# Mutating a minibinder against a Pelagicoccus phosphoesterase

The target is a phosphoesterase from Pelagicoccus, or possibly one domain of it. Its site combines strands with neighbouring loops and offers aromatic, aliphatic and charged side chains.

Target sequence: MSRKIAVISDTHGKVPERLLTHLSKADEIWHLGDVTQPHVLIPIQNLGRPLVVVKGNCDPYGSWPEIRDLEREGFRFRLQHHPPYAFLENTTAILYGHLHQPLDDSEHGLRALNPGAVTGPRHGSAASFAWLTFPEAGKWDWQVEPL

Starting minibinder: PEEELKKMLKENVEEFKIEGGTLMMKLKKEKIEELKEKIKKYLKMKGQPAFFDIDEENNILKLETSALMLYFFNQVLSQ

The binder has 79 residues, so every higher residue number here belongs to the target. All structures and effects come from computational prediction, and none is measured. Each mutant is compared with the parent, the best design up to that point.

## Proline in place of Ala67, serine in place of Leu70

Both sit in the binder's third helix. Ala67 touches the target's Pro84, Tyr96 and Asp105, and its backbone hydrogen-bonds to Tyr96. Leu70 rests on Pro83 and Tyr85. How does predicted binding shift, if at all?

Result: It shifts sharply downward, with no reliable placement of the binder. Proline may disturb the backbone, and serine offers little nonpolar surface.

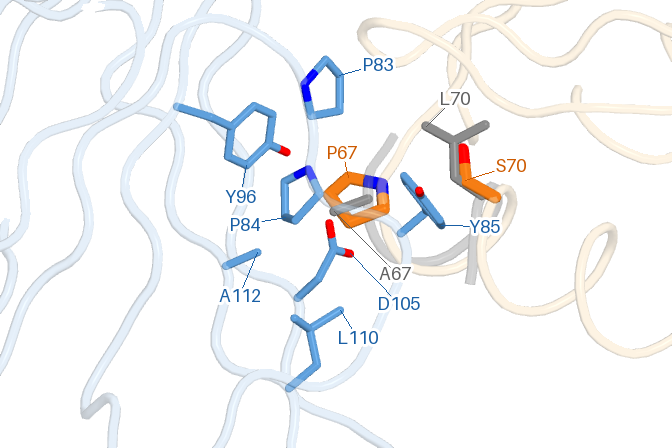
Proline in place of Ala67 and serine in place of Leu70 near the target's Pro83, Pro84, Tyr85 and Tyr96, with old side chains gray, new ones orange and target residues blue. Throughout, dashed lines are the polar contacts of just the one model drawn; the text counts only contacts that most of the models share.

## Phenylalanine in place of Ile18

Ile18, on the binder's first strand, leans against the target's Tyr85. Does the mutation tighten or loosen the modelled complex?

Result: It tightens the complex, and this mutant becomes the parent. Phe18 still meets Tyr85, where ring against ring plausibly fits better. The binder's Asn74 trades its packing on Tyr85 for a hydrogen bond to that residue's backbone.

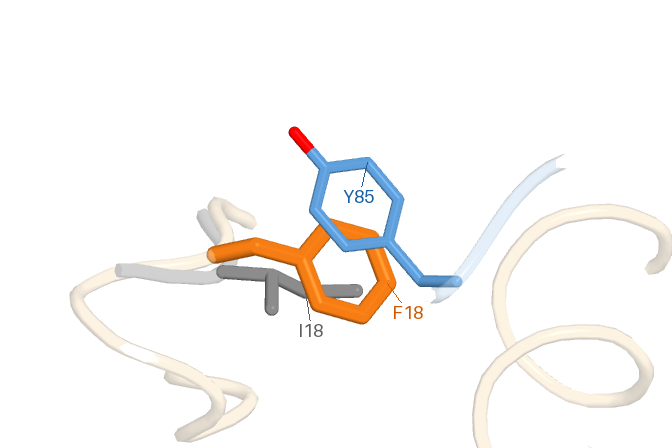
Phenylalanine in place of Ile18 beside the target's Tyr85.

## Methionine in place of Phe18, serine in place of Leu68, phenylalanine in place of Tyr71

Phe18 touches the target's Tyr85. In the third helix, Leu68 lies against Asp105 and Glu107, and Tyr71 against Tyr85 and Phe87. Is the effect on predicted affinity enhancing, neutral or detrimental?

Result: Strongly detrimental. Met18 keeps Tyr85 and Phe71 adds Pro84, Ala86 and His108, but Ser68 reaches only Asp105, and Ala67 loses its backbone bond to Tyr96. These losses may outweigh the added packing.

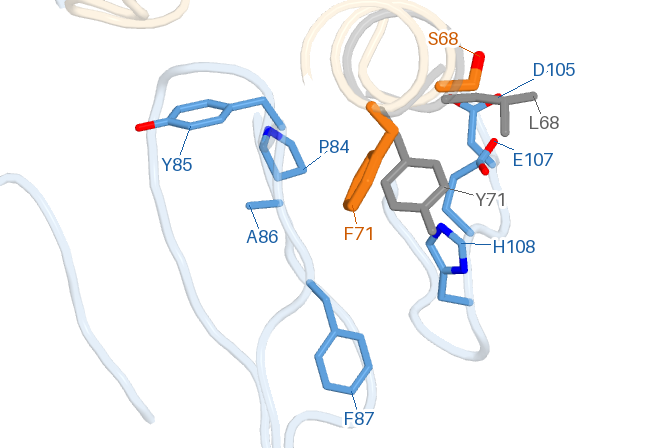
Phenylalanine in place of Tyr71 and serine in place of Leu68 near the target's Tyr85, Phe87, Asp105 and Glu107.

## Isoleucine in place of Leu70, aspartate in place of Asn74

Leu70 covers the target's Pro83 and Tyr85, while Asn74, a helical turn later, bonds to the Tyr85 backbone. Does the pair improve or worsen predicted binding?

Result: It worsens it greatly, leaving the binder's position uncertain. Aspartate lacks asparagine's hydrogen-bond donor, and isoleucine's early branch may fit the helix poorly.

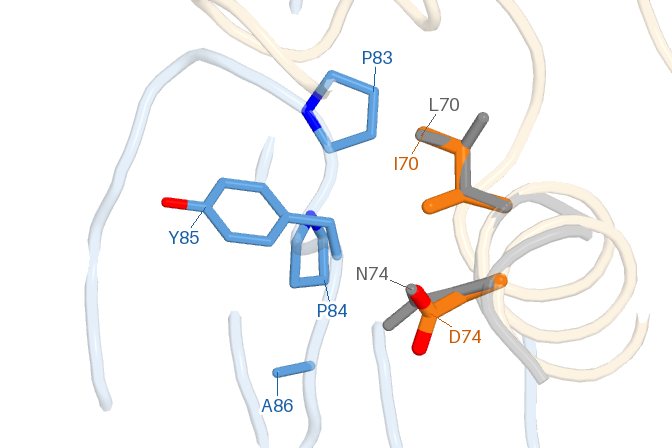
Isoleucine in place of Leu70 and aspartate in place of Asn74 by the target's Pro83, Pro84, Tyr85 and Ala86.

## Alanine in place of Pro49, arginine in place of Asn74

Pro49, in a binder loop, touches the target's Leu103, and Asn74 bonds to the Tyr85 backbone. Which way, if either, does computed binding move?

Result: Far downward, and no dependable complex emerges. Alanine may slacken the loop, or arginine may be too long to reproduce asparagine's bond.

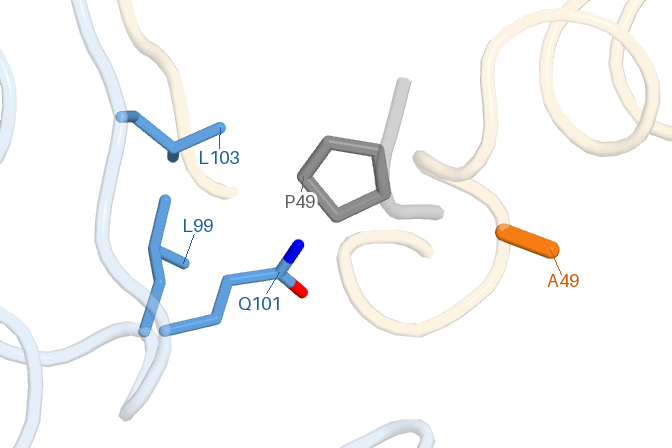
Alanine in place of Pro49, laid onto the parent's pose, near the target's Leu99, Gln101 and Leu103.

## Leucine in place of Phe18, glutamine in place of Glu64, lysine in place of Ala67

Phe18 meets the target's Tyr85, and Glu64, on the fourth strand, hydrogen-bonds to His98. Ala67 nestles among Pro84, Tyr96 and Asp105. Is the modelled complex tighter or looser?

Result: Much looser, without a trustworthy pose. Lysine's charge may be unwelcome in the largely nonpolar surroundings of position 67, though its effect is not isolated.

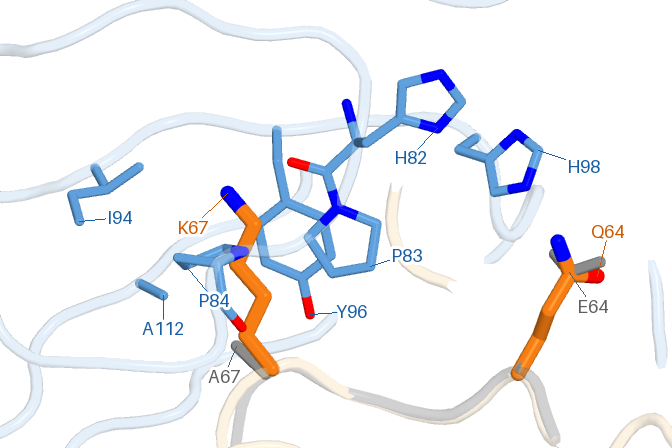
Lysine in place of Ala67 and glutamine in place of Glu64, laid onto the parent's pose, near the target's Pro84, Tyr96 and His98.

## Isoleucine in place of Phe18, glutamate in place of Gly20, glycine in place of Ala67

Phe18 contacts the target's Tyr85. Gly20, in a loop, bonds through its backbone to His82, as Ala67 does to Tyr96. Do these mutations enhance predicted affinity, reduce it or leave it alone?

Result: They reduce it severely, and the docking is uncertain. Isoleucine undoes the earlier gain at 18, while glycine probably costs packing and helix stability.

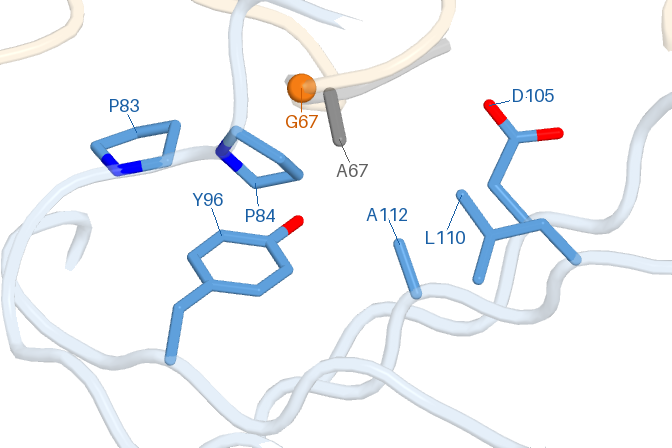
Glycine in place of Ala67 near the target's Pro84, Tyr96 and Asp105.

## Tyrosine in place of Phe18, glutamate in place of Tyr71

Both old residues touch the target's Tyr85, and Tyr71 also meets Phe87. Is binding expected to improve or worsen?

Result: It is expected to worsen greatly, with no convincing arrangement of the chains. A carboxylate probably suits this aromatic patch poorly, although the added hydroxyl at 18 could contribute.

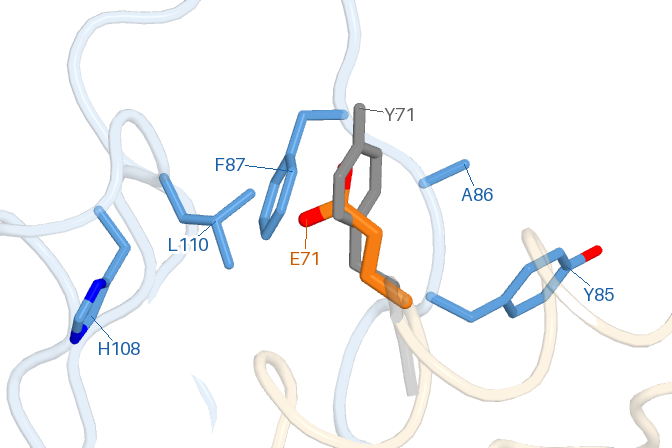
Glutamate in place of Tyr71 near the target's Tyr85, Ala86 and Phe87.

## Phenylalanine in place of Leu68

Leu68 lies against the target's Asp105 and Glu107. Does predicted binding shift with this mutation?

Result: It shifts downward. Phe68 touches the same residues, while Ala67 loses contact with Asp105. In this parent, the ring may nudge the helix without finding new partners.

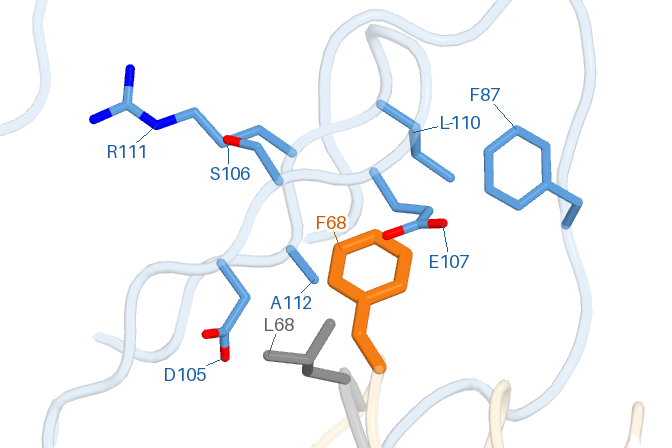
Phenylalanine in place of Leu68 near the target's Phe87, Asp105, Glu107 and Leu110.

## Methionine in place of Glu64, asparagine in place of Ser66, glutamate in place of Ala67

Glu64 bonds to the target's His98. Ser66, in a loop, only grazes Tyr96, Leu99, Leu103 and Asp105, while Ala67 sits against Pro84, Tyr96 and Asp105. In the model, does the complex tighten or loosen?

Result: It loosens drastically, and the binder finds no settled position. Methionine presumably forfeits the His98 bond, and Glu67 could be repelled by Asp105.

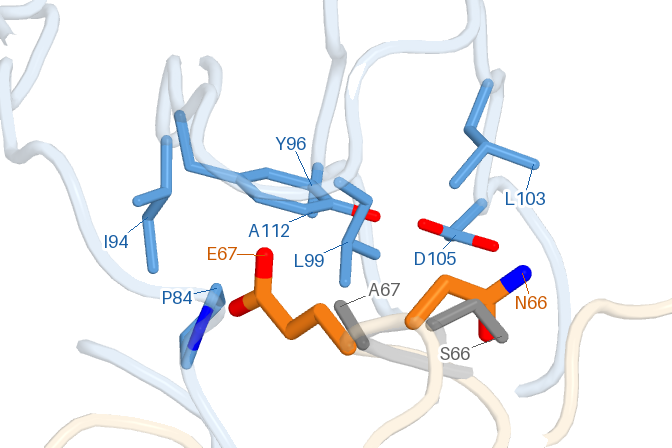
Glutamate in place of Ala67 and asparagine in place of Ser66, laid onto the parent's pose, near the target's Pro84, Tyr96 and Asp105.

## Isoleucine in place of Phe18, isoleucine in place of Ala67, phenylalanine in place of Leu68

Phe18 rests on the target's Tyr85, Ala67 on Pro84, Tyr96 and Asp105, and Leu68 on Asp105 and Glu107. Is the predicted effect on affinity enhancing, neutral or detrimental?

Result: Highly detrimental, with no credible pose. Ile18 and Phe68 have each fared worse than the residues they replace, and isoleucine's branch may crowd the backbone at 67.

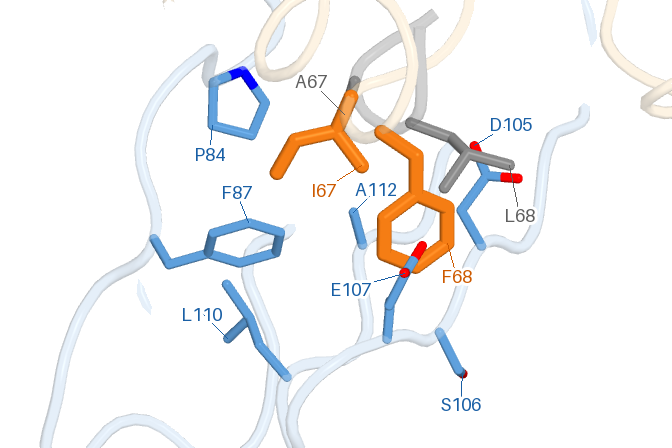
Isoleucine in place of Ala67 and phenylalanine in place of Leu68 near the target's Pro84, Phe87, Asp105 and Leu110.

## Tyrosine in place of Phe18, leucine in place of Glu64, valine in place of Ala67

Phe18 touches the target's Tyr85, Glu64 bonds to His98, and Ala67's backbone bonds to Tyr96. Does computed binding get better or worse?

Result: Far worse, and the model cannot place the binder with confidence. Leucine's side chain cannot hydrogen-bond, and valine, branched like isoleucine, may sit awkwardly in the helix.

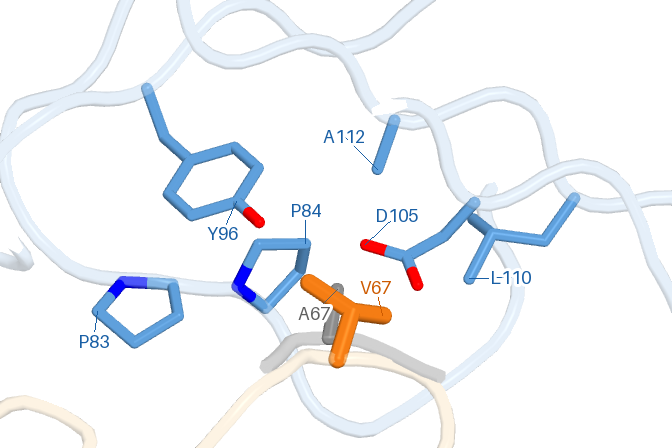
Valine in place of Ala67 near the target's Pro84, Tyr96 and Asp105.

## Glutamate in place of Gly20, tyrosine in place of Phe51

Gly20 makes a backbone bond to the target's His82, and Phe51, on the third strand, touches His123. How does predicted binding shift?

Result: It shifts upward, making this mutant the parent. Glu20 keeps the backbone bond and adds packing against His82, while Tyr51 now meets Leu99. Either could account for the gain, and Glu20's presence in an earlier poor mutant evidently does not rule it out.

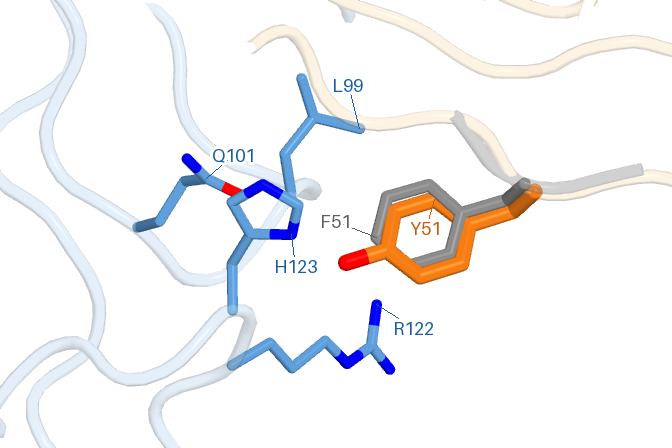
Tyrosine in place of Phe51 among the target's Leu99, Gln101, Arg122 and His123.

## Tyrosine in place of Ala67, phenylalanine in place of Leu68, isoleucine in place of Tyr71

Along the third helix, Ala67 touches the target's Pro84, Tyr96 and Asp105, Leu68 touches Asp105 and Glu107, and Tyr71 now touches Tyr85 and Ala86. Do the mutations tighten or loosen the modelled complex?

Result: They tighten it, and all three carry into the new parent. Tyr67 keeps the backbone bond to Tyr96, packs among Pro84, Ala86, Ile94, Tyr96, Leu110 and Ala112, and hydrogen-bonds to the backbones of Ala86 and Leu88. It appears to fill a nonpolar pocket while satisfying its hydroxyl. Phe68 adds Phe87, Ser106, Leu110 and Ala112 to its contacts, and Ile71 covers Tyr85, Ala86 and Phe87.

Elsewhere, the binder's Gln48 bonds to Asp105, Tyr51 bonds to Gln101 and Glu64 forms a salt bridge with Arg122, though Glu20 loses its backbone bond to His82. Phe68 was unfavorable alone, so its value may depend on its neighbours, perhaps on room left by the smaller Ile71. No single mutation can take the credit.

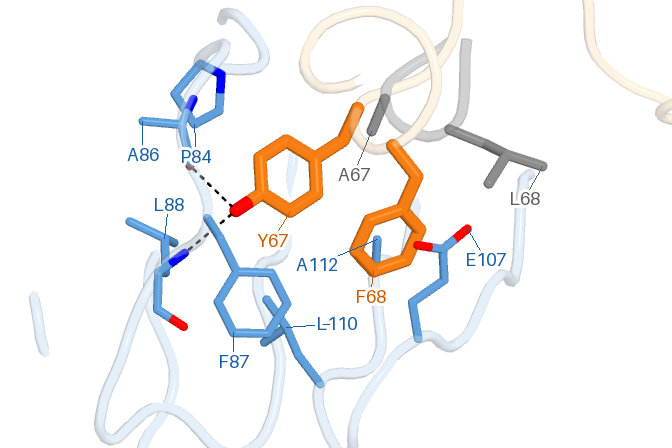
Tyrosine in place of Ala67 and phenylalanine in place of Leu68 among the target's Pro84, Ala86, Phe87, Leu88, Leu110 and Ala112.

## Phenylalanine in place of Tyr51, methionine in place of Tyr67, threonine in place of Ile71

Tyr51 bonds to the target's Gln101 and touches Arg122 and His123. Tyr67 occupies the pocket, and Ile71 covers Tyr85 through Phe87. Is predicted affinity enhanced, unchanged or harmed?

Result: Badly harmed, with no reliable docking. Both tyrosine hydroxyls disappear and threonine offers less nonpolar surface, so several losses may combine.

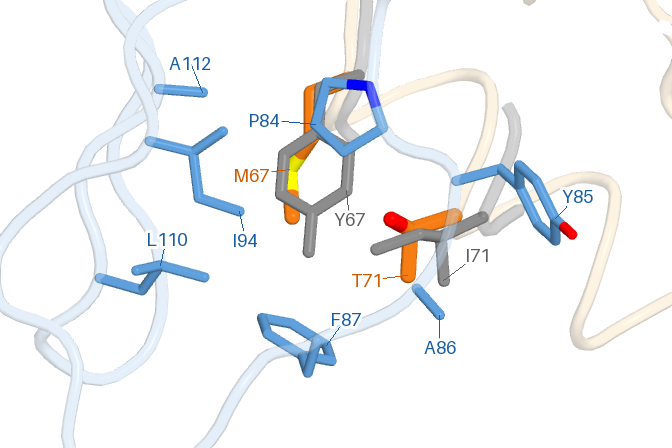
Methionine in place of Tyr67 and threonine in place of Ile71 near the target's Pro84, Tyr85, Phe87 and Ile94.

## Methionine in place of Pro49, phenylalanine in place of Thr65, leucine in place of Tyr67

Pro49 meets the target's Leu103, Thr65 brushes Pro83 and Leu99 from a loop, and Tyr67 bonds to Ala86 and Leu88. Does this mutant improve or worsen modelled binding?

Result: It worsens it greatly, leaving the pose unresolved. Leucine cannot make tyrosine's side-chain bonds, and the loop mutations may also distort the approach to the helix.

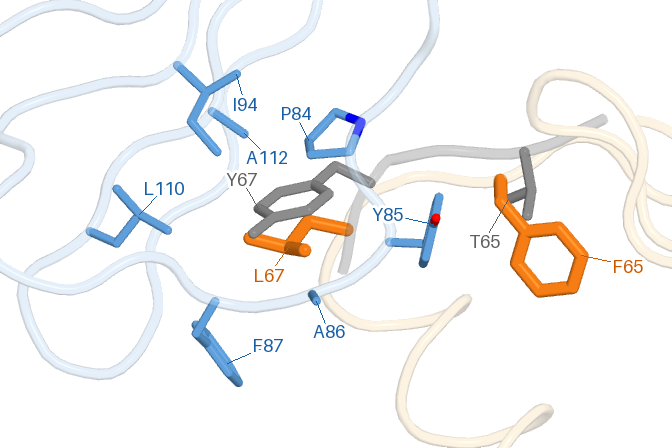
Leucine in place of Tyr67 and phenylalanine in place of Thr65, with the target's Pro84, Ala86, Ile94 and Leu110.

## Tryptophan in place of Pro49, aspartate in place of Tyr51, serine in place of Phe68

Pro49 touches the target's Leu103, and Tyr51 engages Gln101, Arg122 and His123. Phe68 spreads over Phe87, Asp105 through Glu107, Leu110 and Ala112. Where does predicted binding go?

Result: Steeply downward, despite new contacts. Trp49 adds Leu99, Asp51 bonds to His123, Ser68 bonds to Asp105, and Tyr67 gains Asp105 and Ser106. However, Phe68's broad packing vanishes, along with Gln48's bond to Asp105 and Glu64's salt bridge and His98 packing. The new contacts seem a poor exchange.

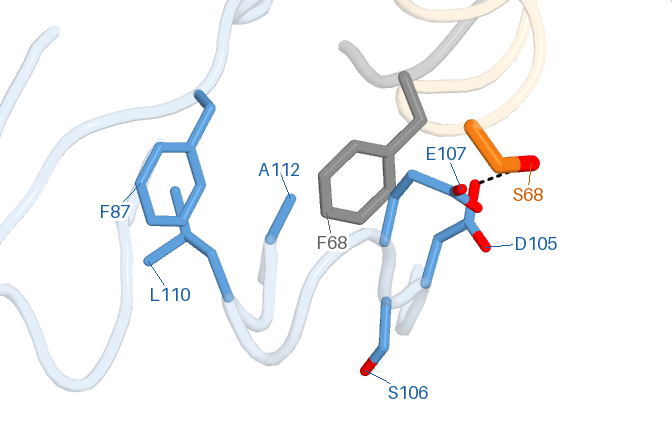
Serine in place of Phe68 near the target's Phe87, Asp105, Glu107 and Leu110.

## Isoleucine in place of Phe18, glutamine in place of Glu64, tyrosine in place of Phe68

Phe18 meets the target's Tyr85, Glu64 engages His98 and Arg122, and Phe68 lies across the patch around Phe87 and Leu110. Does the computed complex tighten or loosen?

Result: It loosens. Ile18 still touches Tyr85, but Asn74's bond there disappears. Gln64 keeps His98 without the salt bridge, and Tyr68 exchanges packing on Leu110 for bonds to the Glu107 and Leu110 backbones. Losing the charge at 64 and the ring at 18 may outweigh those bonds.

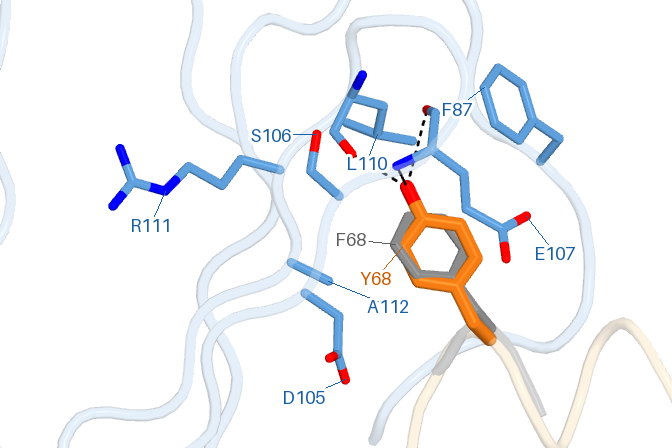
Tyrosine in place of Phe68 near the target's Phe87, Glu107 and Leu110.

## The best design

The best design carries Phe18, Glu20, Tyr51, Tyr67, Phe68 and Ile71. It is predicted to bind far better than the starting binder, with a confidently modelled interface.

Final sequence: PEEELKKMLKENVEEFKFEEGTLMMKLKKEKIEELKEKIKKYLKMKGQPAYFDIDEENNILKLETSYFMLIFFNQVLSQ

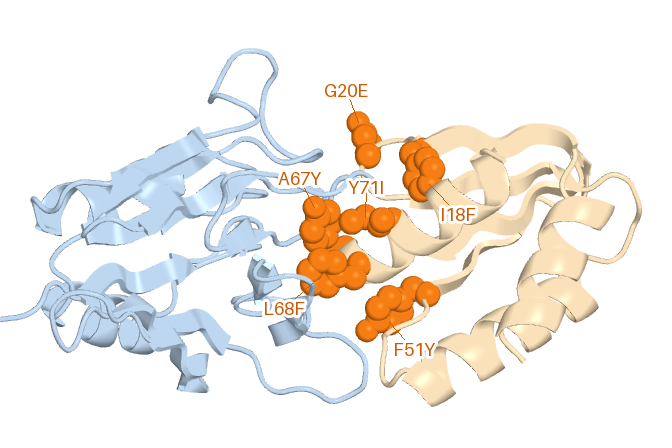
The whole final complex, with the target pale blue, the binder pale orange and side chains that differ from the start as orange spheres.

## What this target wants from a binder

The predictions favor an interface centred on the binder's third helix. Tyrosine at 67 reaches the pocket lined by the target's Pro84, Ile94, Tyr96 and Leu110 and bonds to backbone there. Phenylalanine at 68 is favored in company with Tyr67 and Ile71. Around the target's Tyr85, the preferred set is phenylalanine at 18, nonpolar Leu70 and Ile71, and the hydrogen-bonding amide of Asn74.

Around this core, the predictions favor the binder's Glu64 for His98 and Arg122, Tyr51 for Gln101, Gln48 for Asp105, Pro49 against Leu103 and Glu20 against His82.

They disfavor designs with charged, branched aliphatic or helix-breaking residues at 67, serine at 68 or 70, polar replacements at 71, charge at 74, or no acid at 64. Most of these come from combined mutations, so each is a caution rather than an isolated effect.